Client: The target is a bacterial ArsR family transcriptional regulator.

Its sequence is: MPTDVFSALANPVRRKLLDCLRDGPRAVNDLAGEFELSRPAISEHLQVLRLARLVREEPRGRQRYYHLEPDPLAEVRQWLHPFEHYWRGRLRALRDVLDEENP

The starting binder is: SEKKKRELKDSVDAIEASMTVLHATAKALIDAIEAAGTKDEKKTIDLLFQLDDTNAALIQGIKDIPELEEKVKEFKEAEAASQ

Predicted starting complex, target first:
Amino acid sequence: MPTDVFSALANPVRRKLLDCLRDGPRAVNDLAGEFELSRPAISEHLQVLRLARLVREEPRGRQRYYHLEPDPLAEVRQWLHPFEHYWRGRLRALRDVLDEENP
Amino acid sequence: SEKKKRELKDSVDAIEASMTVLHATAKALIDAIEAAGTKDEKKTIDLLFQLDDTNAALIQGIKDIPELEEKVKEFKEAEAASQ
Repeated sequence: MPTDVFSALANPVRRKLLDCLRDGPRAVNDLAGEFELSRPAISEHLQVLRLARLVREEPRGRQRYYHLEPDPLAEVRQWLHPFEHYWRGRLRALRDVLDEENP
Repeated sequence: SEKKKRELKDSVDAIEASMTVLHATAKALIDAIEAAGTKDEKKTIDLLFQLDDTNAALIQGIKDIPELEEKVKEFKEAEAASQ
């Protein structure tokens, strides 16, 4: 299962789950009631979001509440730097090839 | 031909311009999400969806590069053969 932010956001069910958290934390049973999916399927999606650090779990008795948790985006920022180097380097190489004179 | 070379250079420039803007946008969105934190959850969700859309566009730009690399390779091979 993907654990990075972008992979976690790519799934429509997970985007809707995050949307459900706009107004505050929700319990798994309440979230499952808004989908045509089983409670285990919803819990699996919430785990993907939790591993991507987009939500956090709060135990309240026998229930688990999920909260929106955007703080871990520092990892995404560190990913963007080498990604930029990668595509700029390839495009620069293409430009250099096209600027070469034929022998 | 010089027309084909210019078309390929324009394609490189277009991808570079687009990727530069998308990369800067992704960085700005991350900054905005961290600033919003849990204080404005509705804004944070909107920004997260924008970040996902921006990332999808960045990934598409990356997928276009090998195709352009092949076109440039074919152009250079044809150019050398006509010398």

Consultant: All structures and binding effects discussed here come from computation, not measurement.

Client: For the first trial, what's the predicted effect of I65D on binding?

Consultant: Negative. I65, in the binder's second helix, rests against the target's W87, R90 and L91. The variant has no reliable bound structure, but a charged aspartate probably suits this largely hydrophobic patch poorly. The starting binder remains the working design.

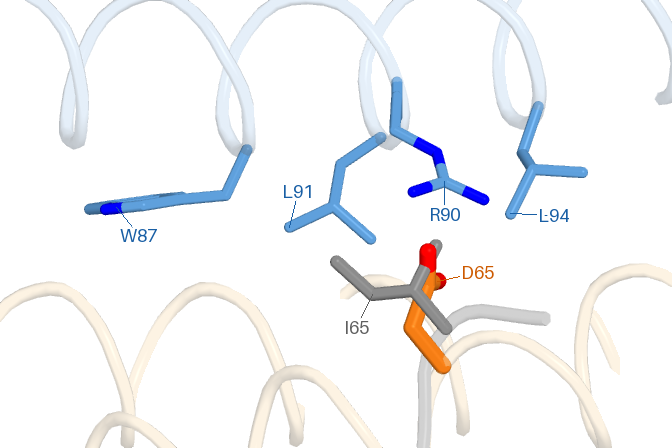
I65D laid onto the earlier pose beside target W87, R90 and L91, with the old side chain gray, the new one orange and target residues blue. Only one of the repeated predictions is pictured each time, with dashes for its possible hydrogen bonds; the text follows the consensus of the predictions, so the two can differ.

Client: Is predicted binding gained or reduced with V12L+L68K?

Consultant: Reduced. V12, in the binder's first helix, touches target L91, L94 and R95, while binder L68, in the second, also meets L94. The variant cannot be placed with confidence. Crowding by leucine or the new charge could be responsible, and neither substitution is kept.

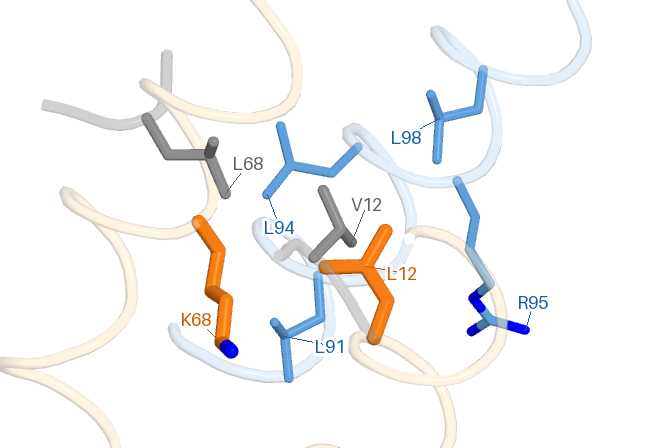
V12L+L68K with target L91, L94, R95 and L98.

Client: Tell me if I59M is expected to compromise binding.

Consultant: It isn't; predicted binding strengthens greatly. I59, in the binder's second helix, has no consistent contact, whereas methionine reaches target W79 and F83. Its longer, flexible chain plausibly fits against these rings where branched isoleucine cannot. Among other shifts, binder M19 also gains contact with F83. This becomes the working design.

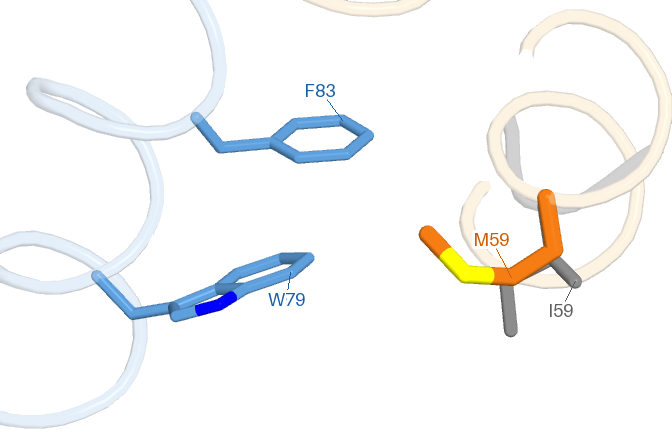
I59M with target W79 and F83.

Client: Does M19I+T44R compromise recognition of the target in the predictions?

Consultant: Yes, severely. The binder's first-helix M19 lies against target F83 and W87, and its second-helix T44 against target L68 and P70. No dependable complex emerges for the variant. Isoleucine may lack the reach, or arginine may be too bulky, but the trial cannot separate them. Both are dropped.

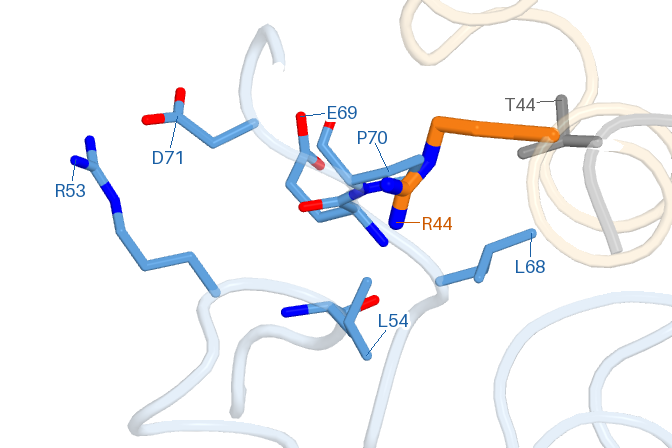
T44R laid onto the earlier pose, with target L54, L68 and P70.

Client: How does N55I affect modelled binding?

Consultant: Negatively. N55, in the binder's second helix, touches target F6, while isoleucine finds no stable partner. Binder L51 also loses F6, and binder F49 loses target L9. Added hydrophobicity apparently cannot make up for a poorer fit, so asparagine stays.

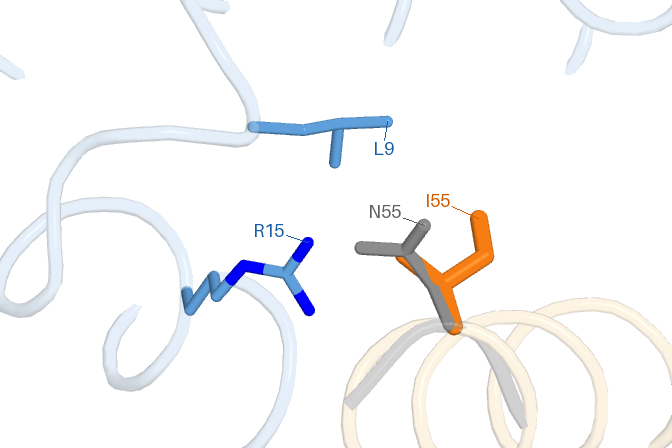
N55I with target L9 and R15, the old binder laid onto the new pose.

Client: With E41R+D52I, is computed binding gained or reduced?

Consultant: Reduced. Both sit in the binder's second helix. Position 41 touches target R22 and L68 either way. Isoleucine at 52 keeps target L9 and adds V5 and F6, but gives up the salt bridge to R15. That charge pair may be worth more than the added packing, though neither substitution is isolated. The working design stands.

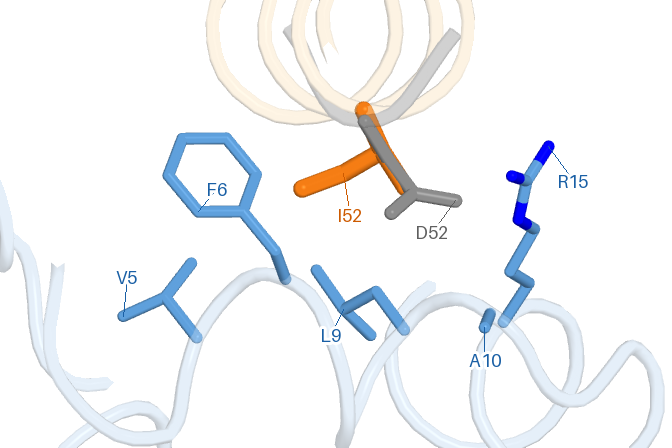
D52I with target V5, F6, L9 and R15.

Client: Tell me if K27D+I62V compromises predicted binding.

Consultant: No, it stays about the same. Position 27, in the binder's first helix, only grazes the target, at L80 before and R77 after. In the second helix, valine at 62 loses target Y86 but retains F83 and W87, which may be enough. The pair is not carried forward.

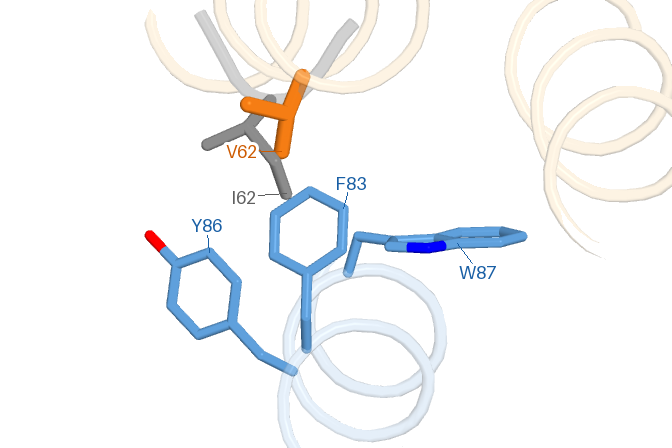
I62V with target F83, Y86 and W87.

Client: Does N55S+E69Q compromise modelled recognition?

Consultant: Yes, recognition is compromised. Along the binder's second helix, serine at 55 still touches target F6, though binder L51 no longer does. Glutamine at 69 keeps target L94 but turns the salt bridge with R90 into a hydrogen bond. Losing that charge attraction could matter, as could the thinner cover over F6. Neither is kept.

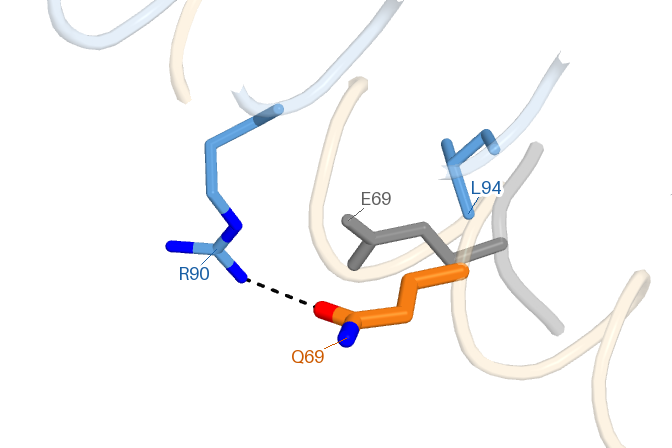
E69Q with target R90 and L94.

Client: What's the computed effect of E41P+P66G on binding?

Consultant: Positive. In the binder's second helix, proline at 41 keeps target R22 and loses L68, while position 66 only skims target R90 before and after. These contacts don't explain the gain. Proline is generally tolerated near a helix's start and disruptive further in, so the backbone may benefit. Both substitutions enter the working design.

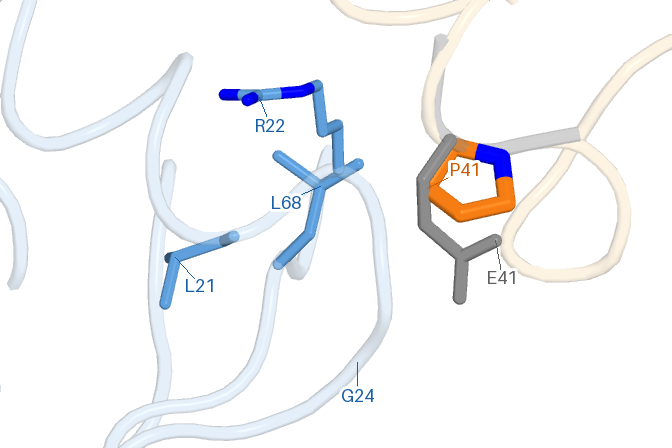
E41P with target L21, R22, G24 and L68.

Client: Is binding predicted to be gained or reduced with G37I?

Consultant: Reduced. G37, in a binder loop, has no lasting target contact. Isoleucine reaches target L68, P70 and P72, but binder T44 loses P70, and binder K42 loses its salt bridge to target D23. The loop may need glycine's flexibility or small size, and glycine stays.

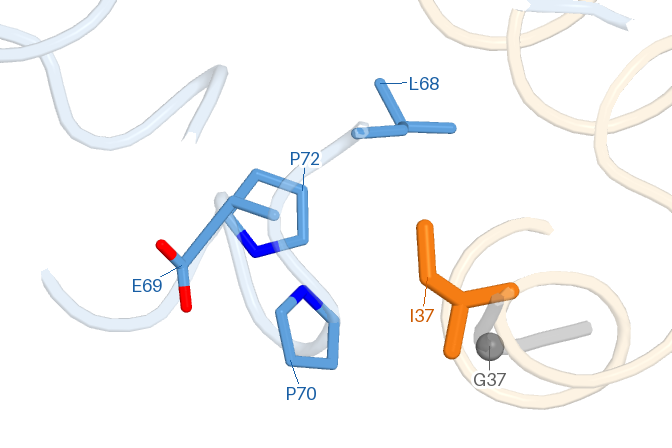
G37I with target L68, P70 and P72.

Client: Tell me if F49H compromises binding in the model.

Consultant: Yes, badly. F49, in the binder's second helix, lies against target L9, R15 and L18. Histidine retains only R15. The smaller, more polar ring seems a poor partner for the leucines, so the working design keeps phenylalanine.

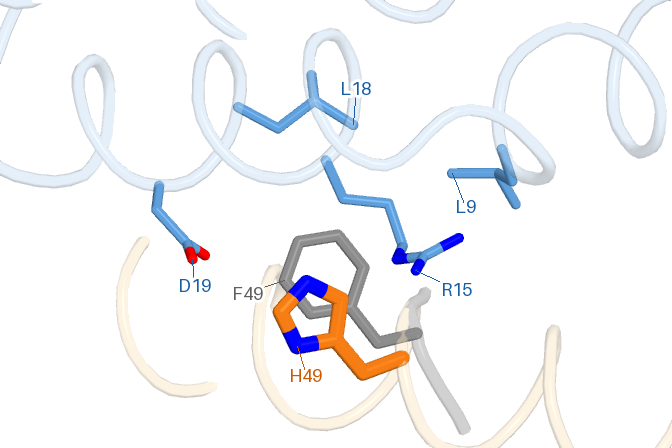
F49H with target L9, R15, L18 and D19.

Client: Is N55F expected to compromise recognition of the target?

Consultant: Yes, predicted recognition weakens. Phenylalanine at this second-helix position keeps target F6 and adds W79, but binder M59 loses its own contact with W79. The new ring may simply displace a useful neighbor. It is not adopted.

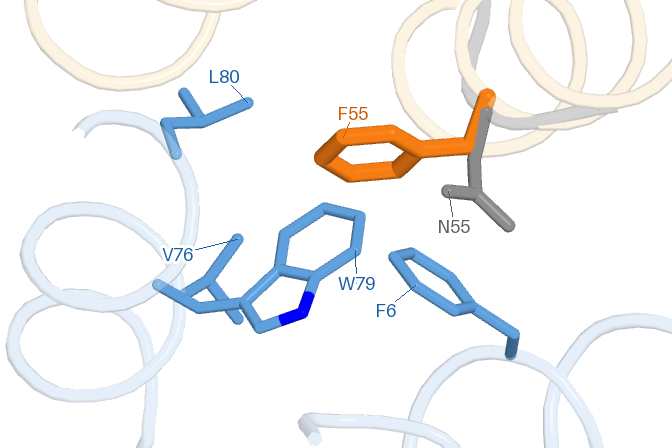
N55F with target F6, V76, W79 and L80.

Client: What's the effect of M59Y on predicted binding?

Consultant: Negative. In the binder's second helix, methionine spans target W79 and F83, while tyrosine touches only W79. Binder I62 and I65 gain contact with target W87, evidently without compensating. With both isoleucine and tyrosine ranking below it, methionine appears to offer a useful mix of reach and flexibility, and it stays.

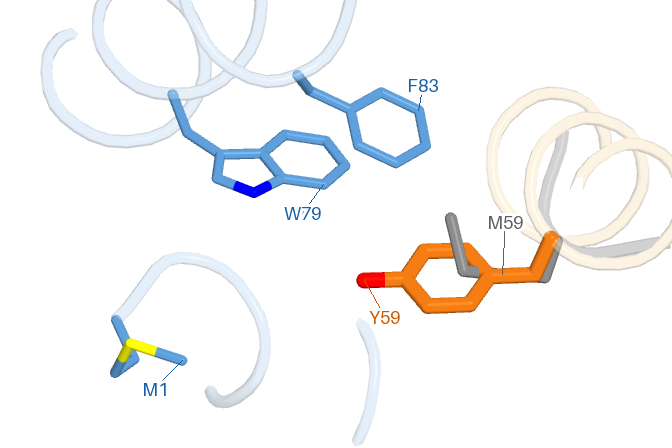
M59Y with target M1, W79 and F83.

Client: Is modelled binding gained or reduced with L68M?

Consultant: Neither; it's essentially unchanged. The binder's second-helix L68 leans on target L94, which methionine merely brushes, while binder I65 gains target W87. A similarly sized hydrophobic residue seems tolerated here, but the working design keeps leucine.

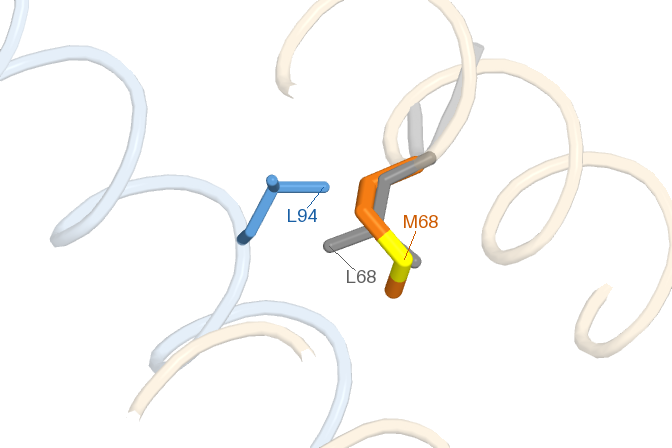
L68M with target L94.

Client: Tell me if H23Q+K42S compromises computed binding.

Consultant: No, it's about the same. H23, in the binder's first helix, touches target L80 and hydrogen-bonds to E84. Glutamine still touches E84 but bonds to the L80 backbone and W87. In the second helix, serine at 42 trades a salt bridge with target D23 for hydrogen bonds to R22. The new polar contacts may offset those lost. Neither substitution is kept.

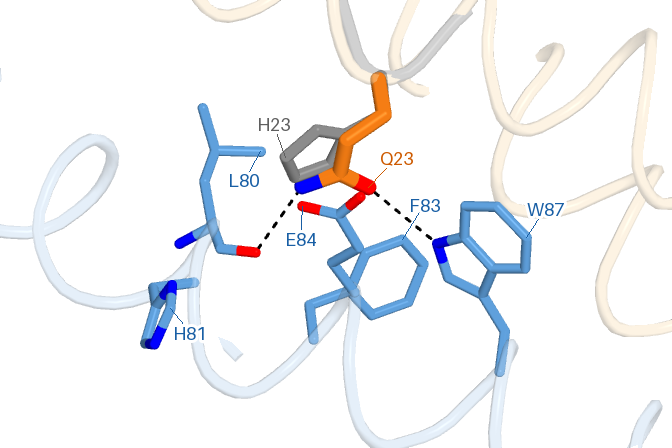
H23Q with target L80, E84 and W87.

Client: Does H23S+N55I compromise predicted recognition?

Consultant: Yes, greatly. First-helix serine at 23 keeps the hydrogen bond to target E84 but loses histidine's packing against L80 and E84. Second-helix isoleucine at 55 keeps target F6 and adds W79, while binder L51 loses F6. N55I alone is unfavorable in an earlier background, and shrinking position 23 may add to the cost. Both are dropped.

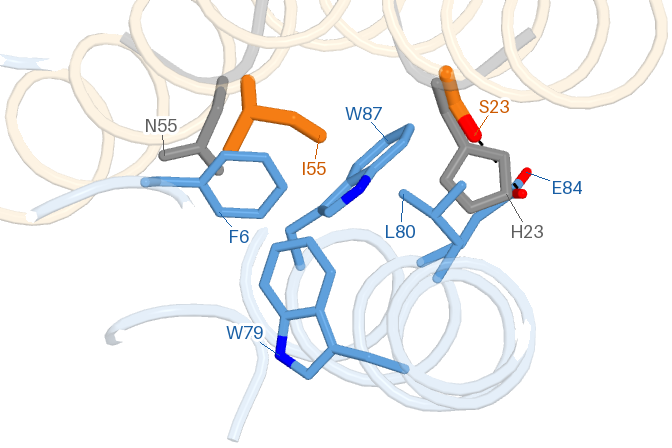
H23S+N55I with target F6, W79, L80, E84 and W87.

Client: What's the expected effect of N55H+L58Y on binding?

Consultant: Positive. In the binder's second helix, histidine at 55 keeps target F6 and adds W79. Where L58 touches only target F83, tyrosine meets W79, F83 and W87 and hydrogen-bonds to W87. Rings with polar groups may suit this aromatic patch, though neither substitution can take the credit alone. Binder D31 loses its salt bridge to target R77, but the pair joins the working design.

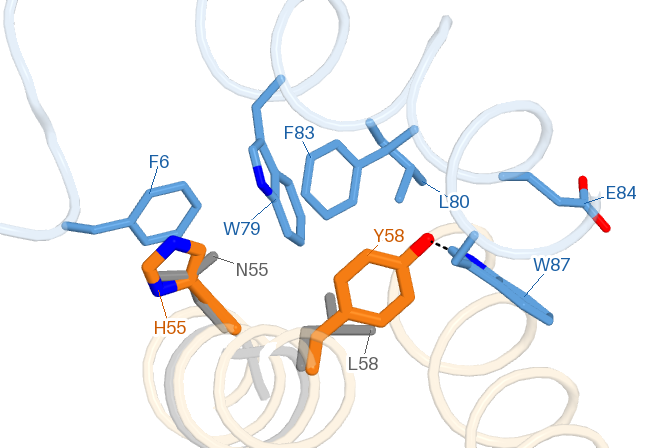
N55H+L58Y with target F6, W79, F83 and W87.

Client: With L48M+L68W, is predicted binding gained or reduced?

Consultant: Reduced. Both are in the binder's second helix. Methionine at 48 keeps target P72 and adds V5, L9 and V76, whereas tryptophan at 68 hardly meets target L94, leucine's partner. Binder T20 also loses its hydrogen bond to target R88. The bulky tryptophan may fit poorly, but either substitution could be at fault, and neither stays.

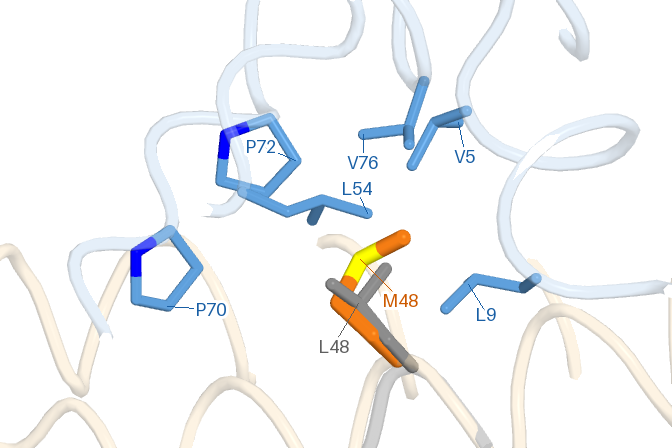
L48M with target V5, L9, P72 and V76.

Client: Tell me if E34V is predicted to compromise binding.

Consultant: Yes, severely. E34, in the binder's first helix, touches target L73 and forms a salt bridge with R77. Valine loses both interactions and just rests against R77. With the D31 bridge already gone, the binder probably depends on E34 to pair with that charge. Glutamate stays.

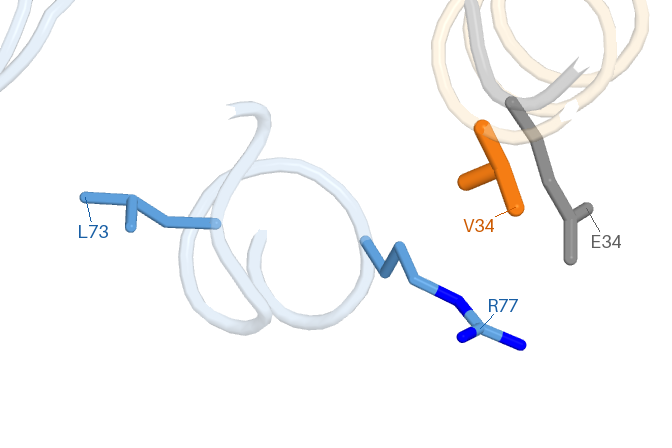
E34V with target L73 and R77.

Client: Which design comes out best overall?

Consultant: The one carrying E41P+N55H+L58Y+I59M+P66G. It is predicted to bind far better than the starting binder, with a confidently modelled interface.

Its sequence is: SEKKKRELKDSVDAIEASMTVLHATAKALIDAIEAAGTKDPKKTIDLLFQLDDTHAAYMQGIKDIGELEEKVKEFKEAEAASQ

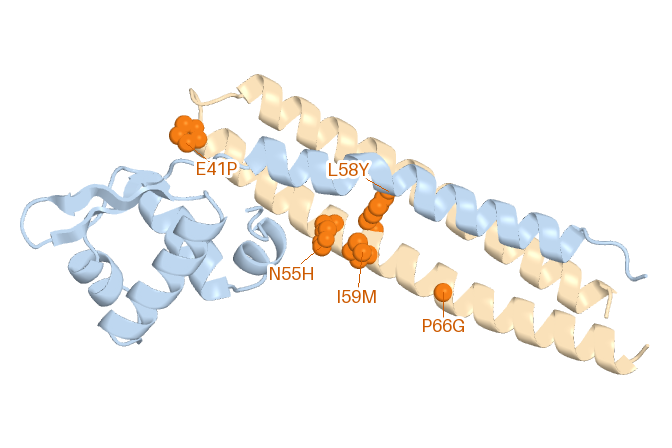
The whole final complex, with the target pale blue, the binder pale orange and side chains that differ from the start as orange spheres.

Client: So what does this target want from a binder?

Consultant: The predictions favor well-fitted hydrophobic side chains flanked by acidic ones. Against the target's aromatic F6, W79, F83 and W87, they favor flexible methionine at binder position 59, with histidine at 55 and tyrosine at 58 as a pair. They also favor phenylalanine at 49 for target L9 and L18, and hydrophobic I65 for target W87 and L91. Binder V12, L68 and V72 continue that surface around target L94.

For the target's arginines, the clearest preference is binder E34 opposite R77. Binder D52 opposite R15 and E69 opposite R90 look useful too, on evidence from paired substitutions. The favored backbone has glycine at 37, plus proline at 41 together with glycine at 66.

The predictions argue against a negative charge at 65, a polar ring at 49, isoleucine or phenylalanine at 55, and isoleucine or tyrosine at 59. More broadly, they disfavor adding hydrophobic bulk at the expense of a salt bridge or a neighbor's packing.